# Varying a minibinder against a DUF306 domain-containing protein

The binder covered an exposed strand edge, neighbouring strands and loops, and one face of a helix on a DUF306 domain-containing protein from Microcella alkaliphila. All structures and outcomes here were computed, and none was tested at the bench.

Target sequence: MTFRTRTSAIARLGLAATAGVLAMGLAGCAASASADSSAPDGTWMLVSASDANGPLPVDAGPVTLVIDDGSVGGEVCNAYGGNFAGTVGRTSAGEMTISEVFSTYMWCEPEELMDLEMRYLGALTSATKAQLIEGALVLAGDDVRLRFERE

Starting binder, 64 residues: DDRKIVELAFYDNGKQSFFRLQLPDIDDEEELRRAVDYLYREAKKRGIKSYRRLLRFIRRARRR

The predicted pose of the binder on its target:
Amino acid sequence: MTFRTRTSAIARLGLAATAGVLAMGLAGCAASASADSSAPDGTWMLVSASDANGPLPVDAGPVTLVIDDGSVGGEVCNAYGGNFAGTVGRTSAGEMTISEVFSTYMWCEPEELMDLEMRYLGALTSATKAQLIEGALVLAGDDVRLRFERE
Amino acid sequence: DDRKIVELAFYDNGKQSFFRLQLPDIDDEEELRRAVDYLYREAKKRGIKSYRRLLRFIRRARRR
């Protein structure tokens, strides 16, 4: 039995509801699933990361990841673009890849920010698993782990 | 003089590579498209599939 919490219109009733309005009539089109069907879409901020050489210096500057219907983009010092394919799991990790990643390559201060950018984009394209854990987006691969929170 | 050398970084499964591109004058759309067509042939060797994303990215990089 599926129940909707919308006001206004509520599903077509199996019983002829004279008022087809009732209850459900209550709902607008705001889907109760707005958060789930759009995951992982949105803007994410990197909060921690590691690769084979250890933790990334995430405090050198903000790192964003924007996911929108299979496209990825974002900014460290340089802007970058790419592609997201696969799934993000909830109770267990989903299989995924981020590919076709390219960026401008301008030098940015401080040097640690350039280190962050290069290692972040390398790790991003090395991830093979993705999961939402308590609202955080976690990407992981053999030697990489990235944790994002919504902006 | 009006052409800029732009270095691009590509990332594929943790591996980084670079490509240098001379961008034409912003007023010459035909030369821009030829440059992007050339870049796309090289980008495909590095796993890039979307010409449209690449073109949009390069157009944005010129608006400085």
């Amino acid at each position: 039995m599926t129940f909707r919490t919308r006001t206004s219109a509520i599903a077509r009733l199996g019983l002829a509801a004279t008022a087809g309005v009732l209850a459900m009539g209550l709902a607008g089109c705001a889907a109760s699933a707005s958060a789930d069907s759009s995951a992982p879409d949105g803007t994410w901020m990197l909060v921690s990361a590691s690769d084979a050489n250890g933790p990334l210096p995430v405090d050198a500057g903000p790192v964003t990841l924007v996911i929108d219907d299979g496209s990825v983009g974002g900014e460290v010092c340089n802007a970058y673009g790419g592609n997201f394919a696969g799934t993000v799991g909830r109770t267990s990790a989903g299989e995924m890849t981020i590919s076709e990643v390219f960026s401008t390559y301008m030098w940015c201060e401080p040097e640690e920010l350039m280190d962050l950018e290069m290692r972040y984009l390398g790790a991003l394209t090395s991830a093979t698993k993705a999961q939402l854990i308590e609202g955080a987006l976690v990407l992981a691969g053999d030697d990489v782990r990235l944790r994002f929170e919504r902006e | 003089d009006d052409r800029k050398i732009v270095e691009l970084a590509f990332y594929d499964n943790g591996k980084q590579s670079f490509f240098r591109l001379q961008l034409p004058d912003i007023d010459d759309e035909e030369e821009l498209r030829r440059a992007v067509d050339y870049l796309y042939r090289e980008a495909k060797k590095r796993g890039i599939k979307s010409y449209r994303r690449l073109l949009r990215f390069i157009r944005r990089a010129r608006r400085r």

The binder's first strand paired with target Val101 to Tyr105, its second strand reached target Met118, and its second helix covered target Glu100 and Phe102. Each variant was made from, and compared with, the current lead, initially this starting binder.

## 1. Tyr11Leu

Binder Tyr11, in the first strand, shared a backbone hydrogen bond with target Val101 and lay against Val101, Met118 and Leu121. With leucine, predicted affinity was far lower. No reliable pose emerged, so leucine may have fitted this hydrophobic patch poorly.

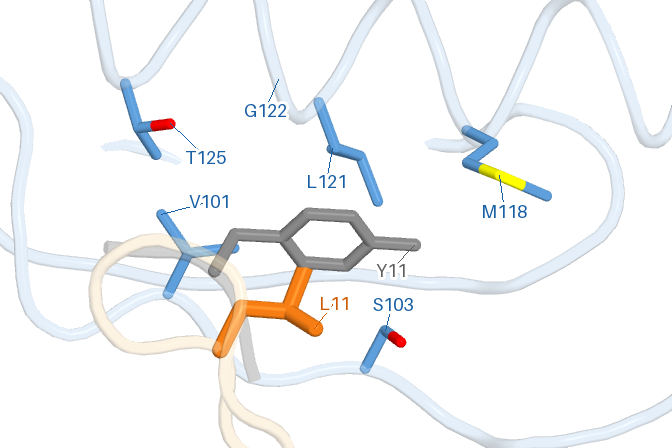
Tyr11Leu near target Val101, Met118 and Leu121, with the old side chain gray, the new one orange and target residues blue. Only one of the repeated predictions is pictured each time, with dashes for its possible hydrogen bonds; the text goes by what most predictions agree on, which may be fewer bonds.

## 2. Leu54Ala

Leu54, in the binder's second helix, rested on target Phe102. The modelled interface deteriorated sharply and the placement became uncertain. Alanine was probably too short to cover the ring.

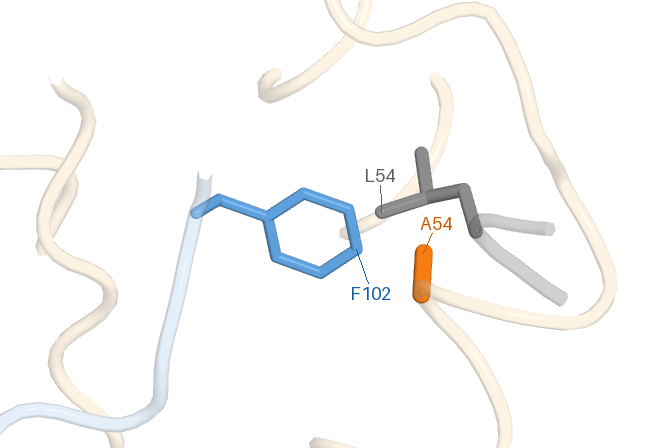
Leu54Ala beside target Phe102.

## 3. Gln16Leu

Gln16, in the binder's second strand, touched target Met118. The variant was inferior by the score and lacked a dependable pose. Leucine usually suits a methionine neighbour, so the contacts did not explain the loss.

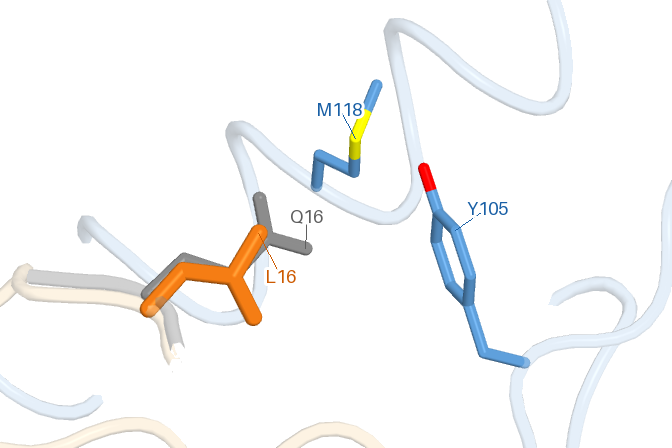
Gln16Leu with target Tyr105 and Met118.

## 4. Lys45Phe

Lys45 sat in a binder loop without lasting target contact. Predicted affinity was higher, and the variant became the current lead. Phe45 also made no consistent contact, although binder Val6 now touched target Thr104, suggesting an indirect effect.

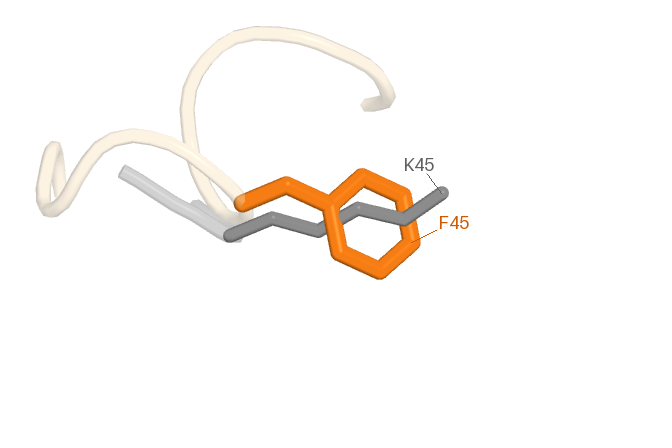
Lys45Phe, with no target residue near enough to draw.

## 5. Leu8Ser

Leu8, in the binder's first strand, leaned on target Thr104. The modelled interaction became much weaker, with no settled pose. Small, polar serine probably removed hydrophobic support from the paired strands.

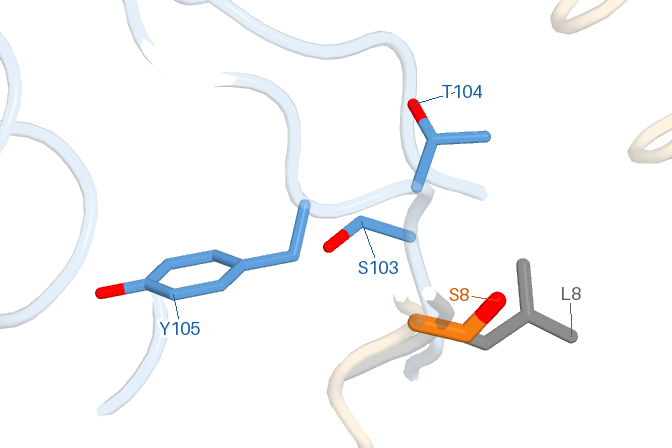
Leu8Ser with target Ser103, Thr104 and Tyr105.

## 6. Val6Gln + Glu7Lys + Ala9Leu + Asn13Ile

Binder Val6 touched target Thr104. Glu7 and Ala9 paired through their backbones with target Tyr105 and Ser103, respectively, and both lay against Tyr105. Loop residue Asn13 grazed target Thr125 and Ser126. This variant was greatly inferior by the score and could not be placed reliably. Leu9 may have crowded Tyr105, but no replacement was isolated.

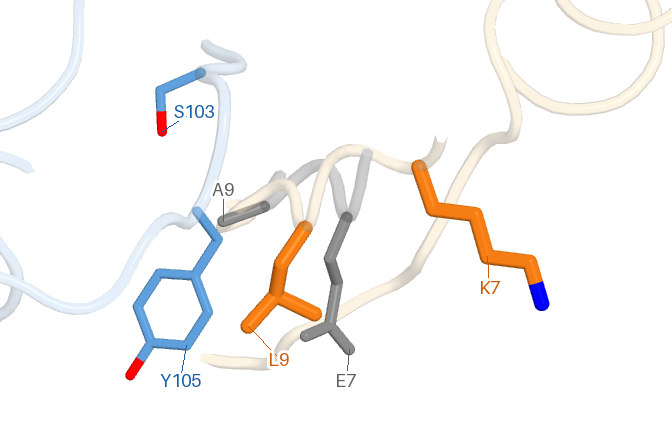
Ala9Leu and Glu7Lys laid onto the earlier pose, near target Ser103 and Tyr105.

## 7. Glu7Leu

Binder Glu7 lay against target Tyr105 and hydrogen-bonded to its backbone. Predicted affinity was lower. Leu7 kept both contacts and binder Phe45 reached target Phe102, but binder Gln16 lost target Met118, and binder Ile48 lost target Glu100 and Phe102. The cost seemed to arise away from the replacement.

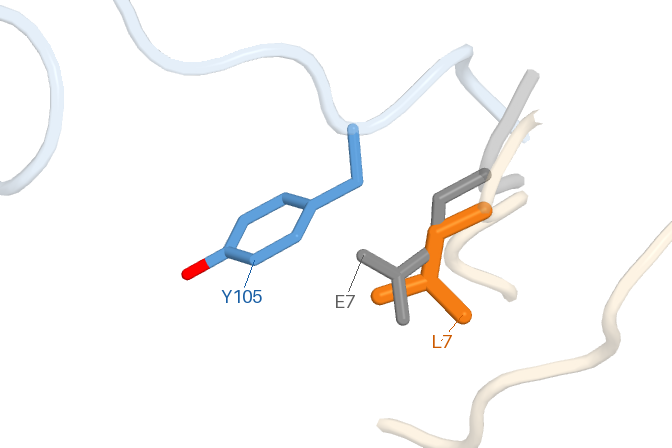
Glu7Leu beside target Tyr105.

## 8. Glu7Asp + Tyr11Met + Lys49Gly + Arg53Phe

Binder Glu7 and Tyr11 held the strand pairing at target Tyr105 and Val101. In the binder's second helix, Lys49 touched target Glu100 and bonded to it through the backbone, while Arg53 formed a salt bridge with Glu100 and touched target Gly82 and Phe102. The modelled interface deteriorated severely, leaving no trustworthy pose. Losing the charge pair or loosening the helix with glycine could have contributed, though the effects were inseparable.

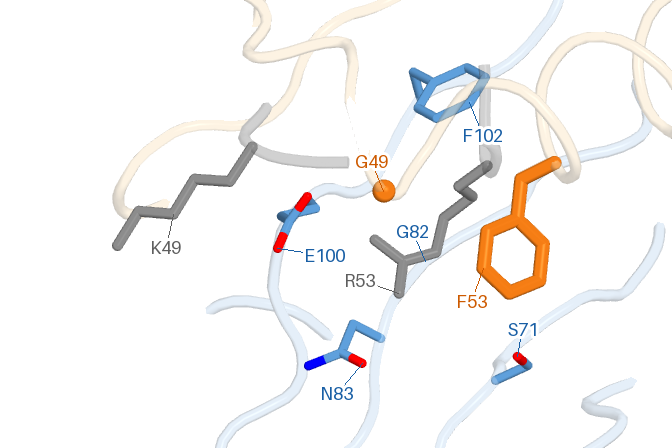
Arg53Phe and Lys49Gly laid onto the earlier pose, near target Gly82, Glu100 and Phe102.

## 9. Gly47Ser

Gly47, in the loop before the binder's second helix, only brushed target Glu100. The modelled interaction became much stronger, making this the current lead. The Ser47 backbone hydrogen-bonded to Glu100. Binder Phe45 settled on target Glu100 and Phe102 as binder Ile48 left them, and binder Tyr11 reached target Thr125, while binder Val6 lost target Thr104. Serine, being less flexible than glycine, may have favored a loop shape that presented its backbone to the carboxylate.

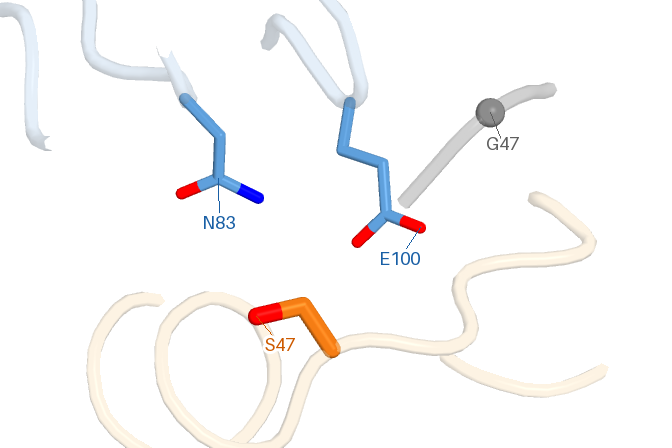
Gly47Ser near target Asn83 and Glu100, with the old binder laid onto the new pose.

## 10. Tyr11Val

Binder Tyr11 now touched target Val101, Met118, Leu121 and Thr125. Predicted affinity was essentially unchanged. Val11 kept the backbone bond and every neighbour except Met118, so a ring was unnecessary here. The contrast with leucine might reflect valine's preference for strands, or the different lead in which it was tried.

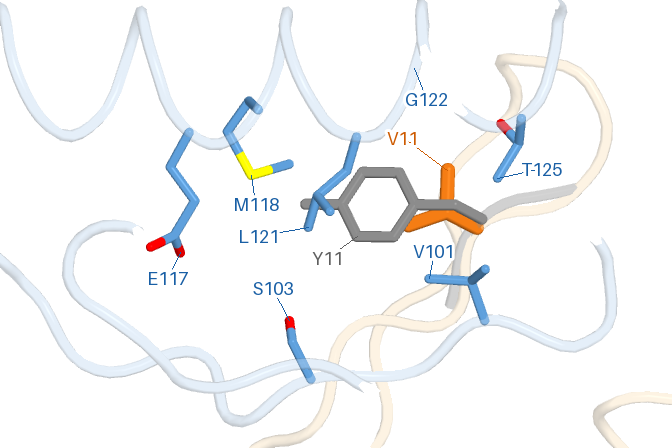
Tyr11Val with target Val101, Met118, Leu121 and Thr125.

## 11. Phe18Met

Phe18, in the binder's second strand, rested against target Tyr105. The variant was comparable by the score. Met18 preserved that contact, suggesting that a flexible hydrophobic chain sufficed, although binder Tyr11 lost target Thr125 and binder Gln16 lost target Met118.

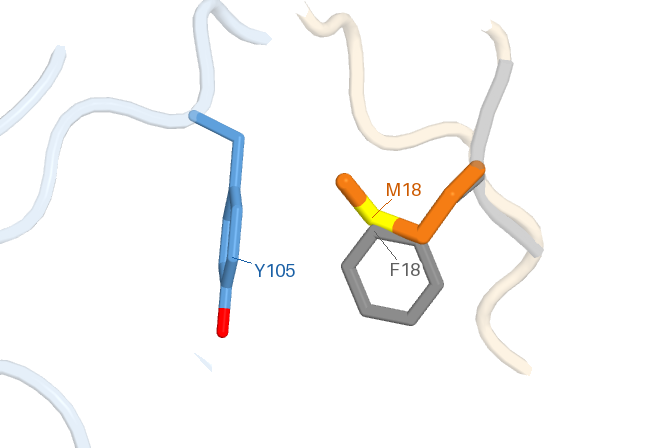
Phe18Met beside target Tyr105.

## 12. Tyr11Phe

Binder Tyr11 spanned target Val101, Met118, Leu121 and Thr125. Without its hydroxyl, the modelled interaction stayed about as strong. Phe11 retained every contact and binder Phe18 gained target Met118, so the hydroxyl appeared dispensable.

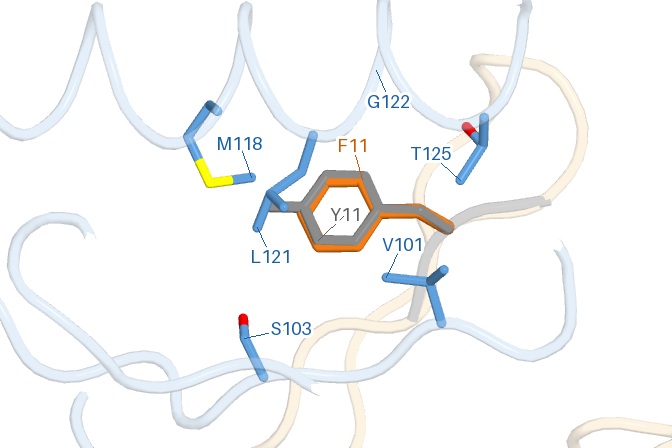
Tyr11Phe near target Val101, Met118, Leu121 and Thr125, with the old binder laid onto the new pose.

## 13. Asn13Ser

Binder Asn13 skimmed target Thr125 and Ser126. Predicted affinity held level. Ser13 was equally peripheral, which probably explained why either small polar residue served.

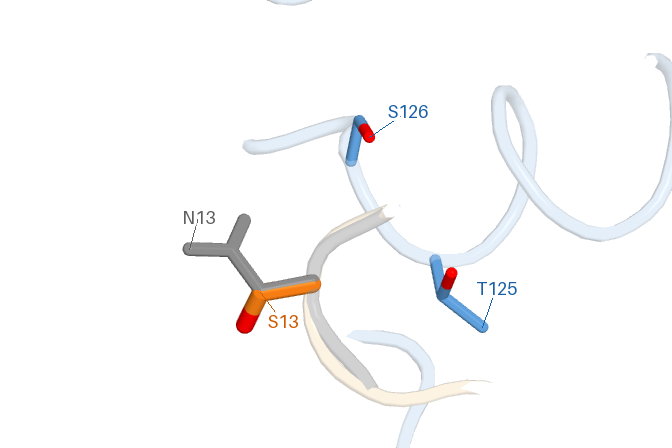
Asn13Ser with target Thr125 and Ser126.

## 14. Arg46His

Binder loop residue Arg46 hydrogen-bonded to target Glu100 through its backbone. The variant was about equal by the score. His46 kept that bond, which presumably did not require arginine. The pose shifted: binder Phe57 traded target Thr104 for Ala79 and Tyr80, and binder Tyr11 lost target Thr125.

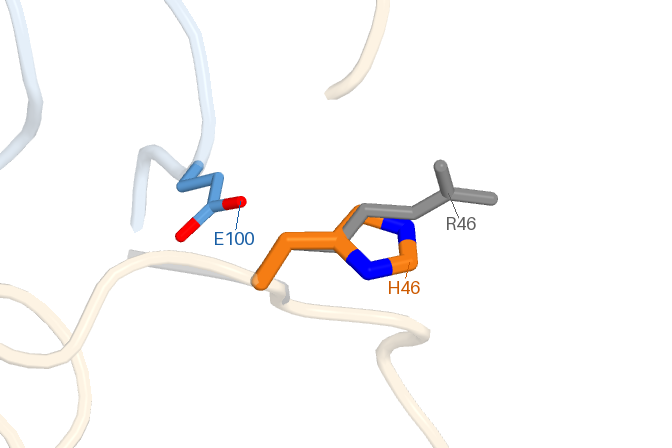
Arg46His beside target Glu100, with the old binder laid onto the new pose.

## 15. Glu7Gly + Ala9Gly + Asn13Leu + Phe45Tyr

Binder Glu7 and Ala9 paired with the target strand and touched its Tyr105, Asn13 bordered the target helix, and Phe45 covered target Glu100 and Phe102. Predicted affinity was much lower, and no convincing pose remained. Two glycines could have destabilized the pairing strand, although the other replacements may have shared responsibility.

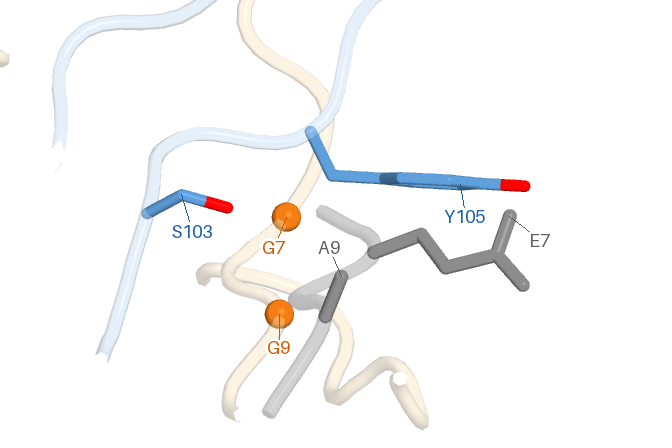
Ala9Gly and Glu7Gly near target Ser103 and Tyr105.

## 16. Glu7Asp + Tyr11Phe + Arg46Ser + Arg64Gln

Binder Glu7 and Tyr11 paired with target Tyr105 and Val101, Arg46 bonded through its backbone to target Glu100, and terminal Arg64 had no persistent contact. The modelled interface improved, and this variant became the current lead.

Asp7 and Phe11 preserved the pairing, though Phe11 did not reach target Thr125, and Gln64 stayed free. Ser46 kept the backbone bond to Glu100 and added one from its side chain. Binder Asn13 gained a backbone bond to target Thr125, binder Phe18 reached target Met118, and binder Phe57 moved from target Thr104 to Ala79. The serine hydroxyl was a plausible contributor, but only Tyr11Phe had been tried alone, with little effect.

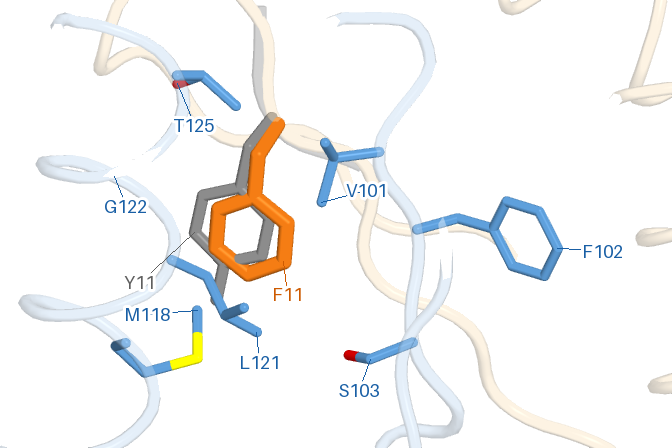
Tyr11Phe near target Val101, Met118 and Leu121, with the old binder laid onto the new pose.

## The final design and what the target favored

Variant 16 was the best overall, carrying Glu7Asp + Tyr11Phe + Lys45Phe + Arg46Ser + Gly47Ser + Arg64Gln. Its interface was confidently modelled, and its predicted affinity was far higher than the starting binder's.

Final binder: DDRKIVDLAFFDNGKQSFFRLQLPDIDDEEELRRAVDYLYREAKFSSIKSYRRLLRFIRRARRQ

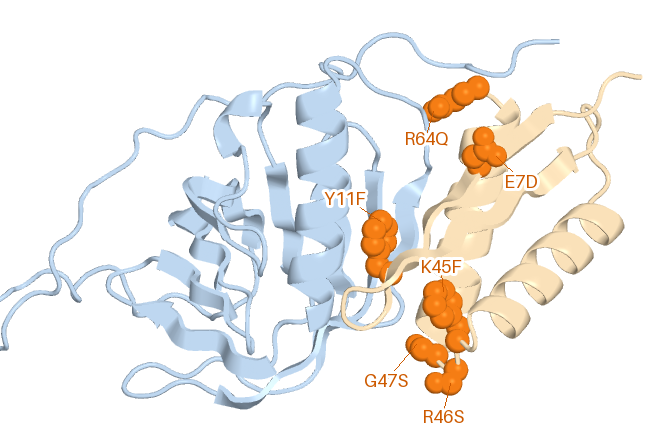
The final complex, with the target pale blue, the binder pale orange and side chains that differ from the start as orange spheres.

The predictions favored a binder strand pairing with target Tyr105, Ser103 and Val101 through positions 7, 9 and 11. The leads kept an acidic residue at 7, leucine at 8 and alanine at 9. Position 11 accepted tyrosine, phenylalanine or valine against the target's hydrophobic patch, and position 18 accepted phenylalanine or methionine against target Tyr105.

Target Phe102 was best covered by large hydrophobic side chains, supplied by binder Phe10, Phe45, Leu54 and Phe57. Target Glu100 suited hydrogen-bond donors from binder Ser46, Ser47 and Ser50, while binder Arg53 ended up bonding to target Ser71, Gly82 and Asn83.

The predictions argued against shrinking binder Leu8 or Leu54 and against leucine at 7, 11 or 16 in the leads where it was tried. Glycine or added bulk at 9 and removal of Arg53 also warranted caution, though these were tried only in combinations.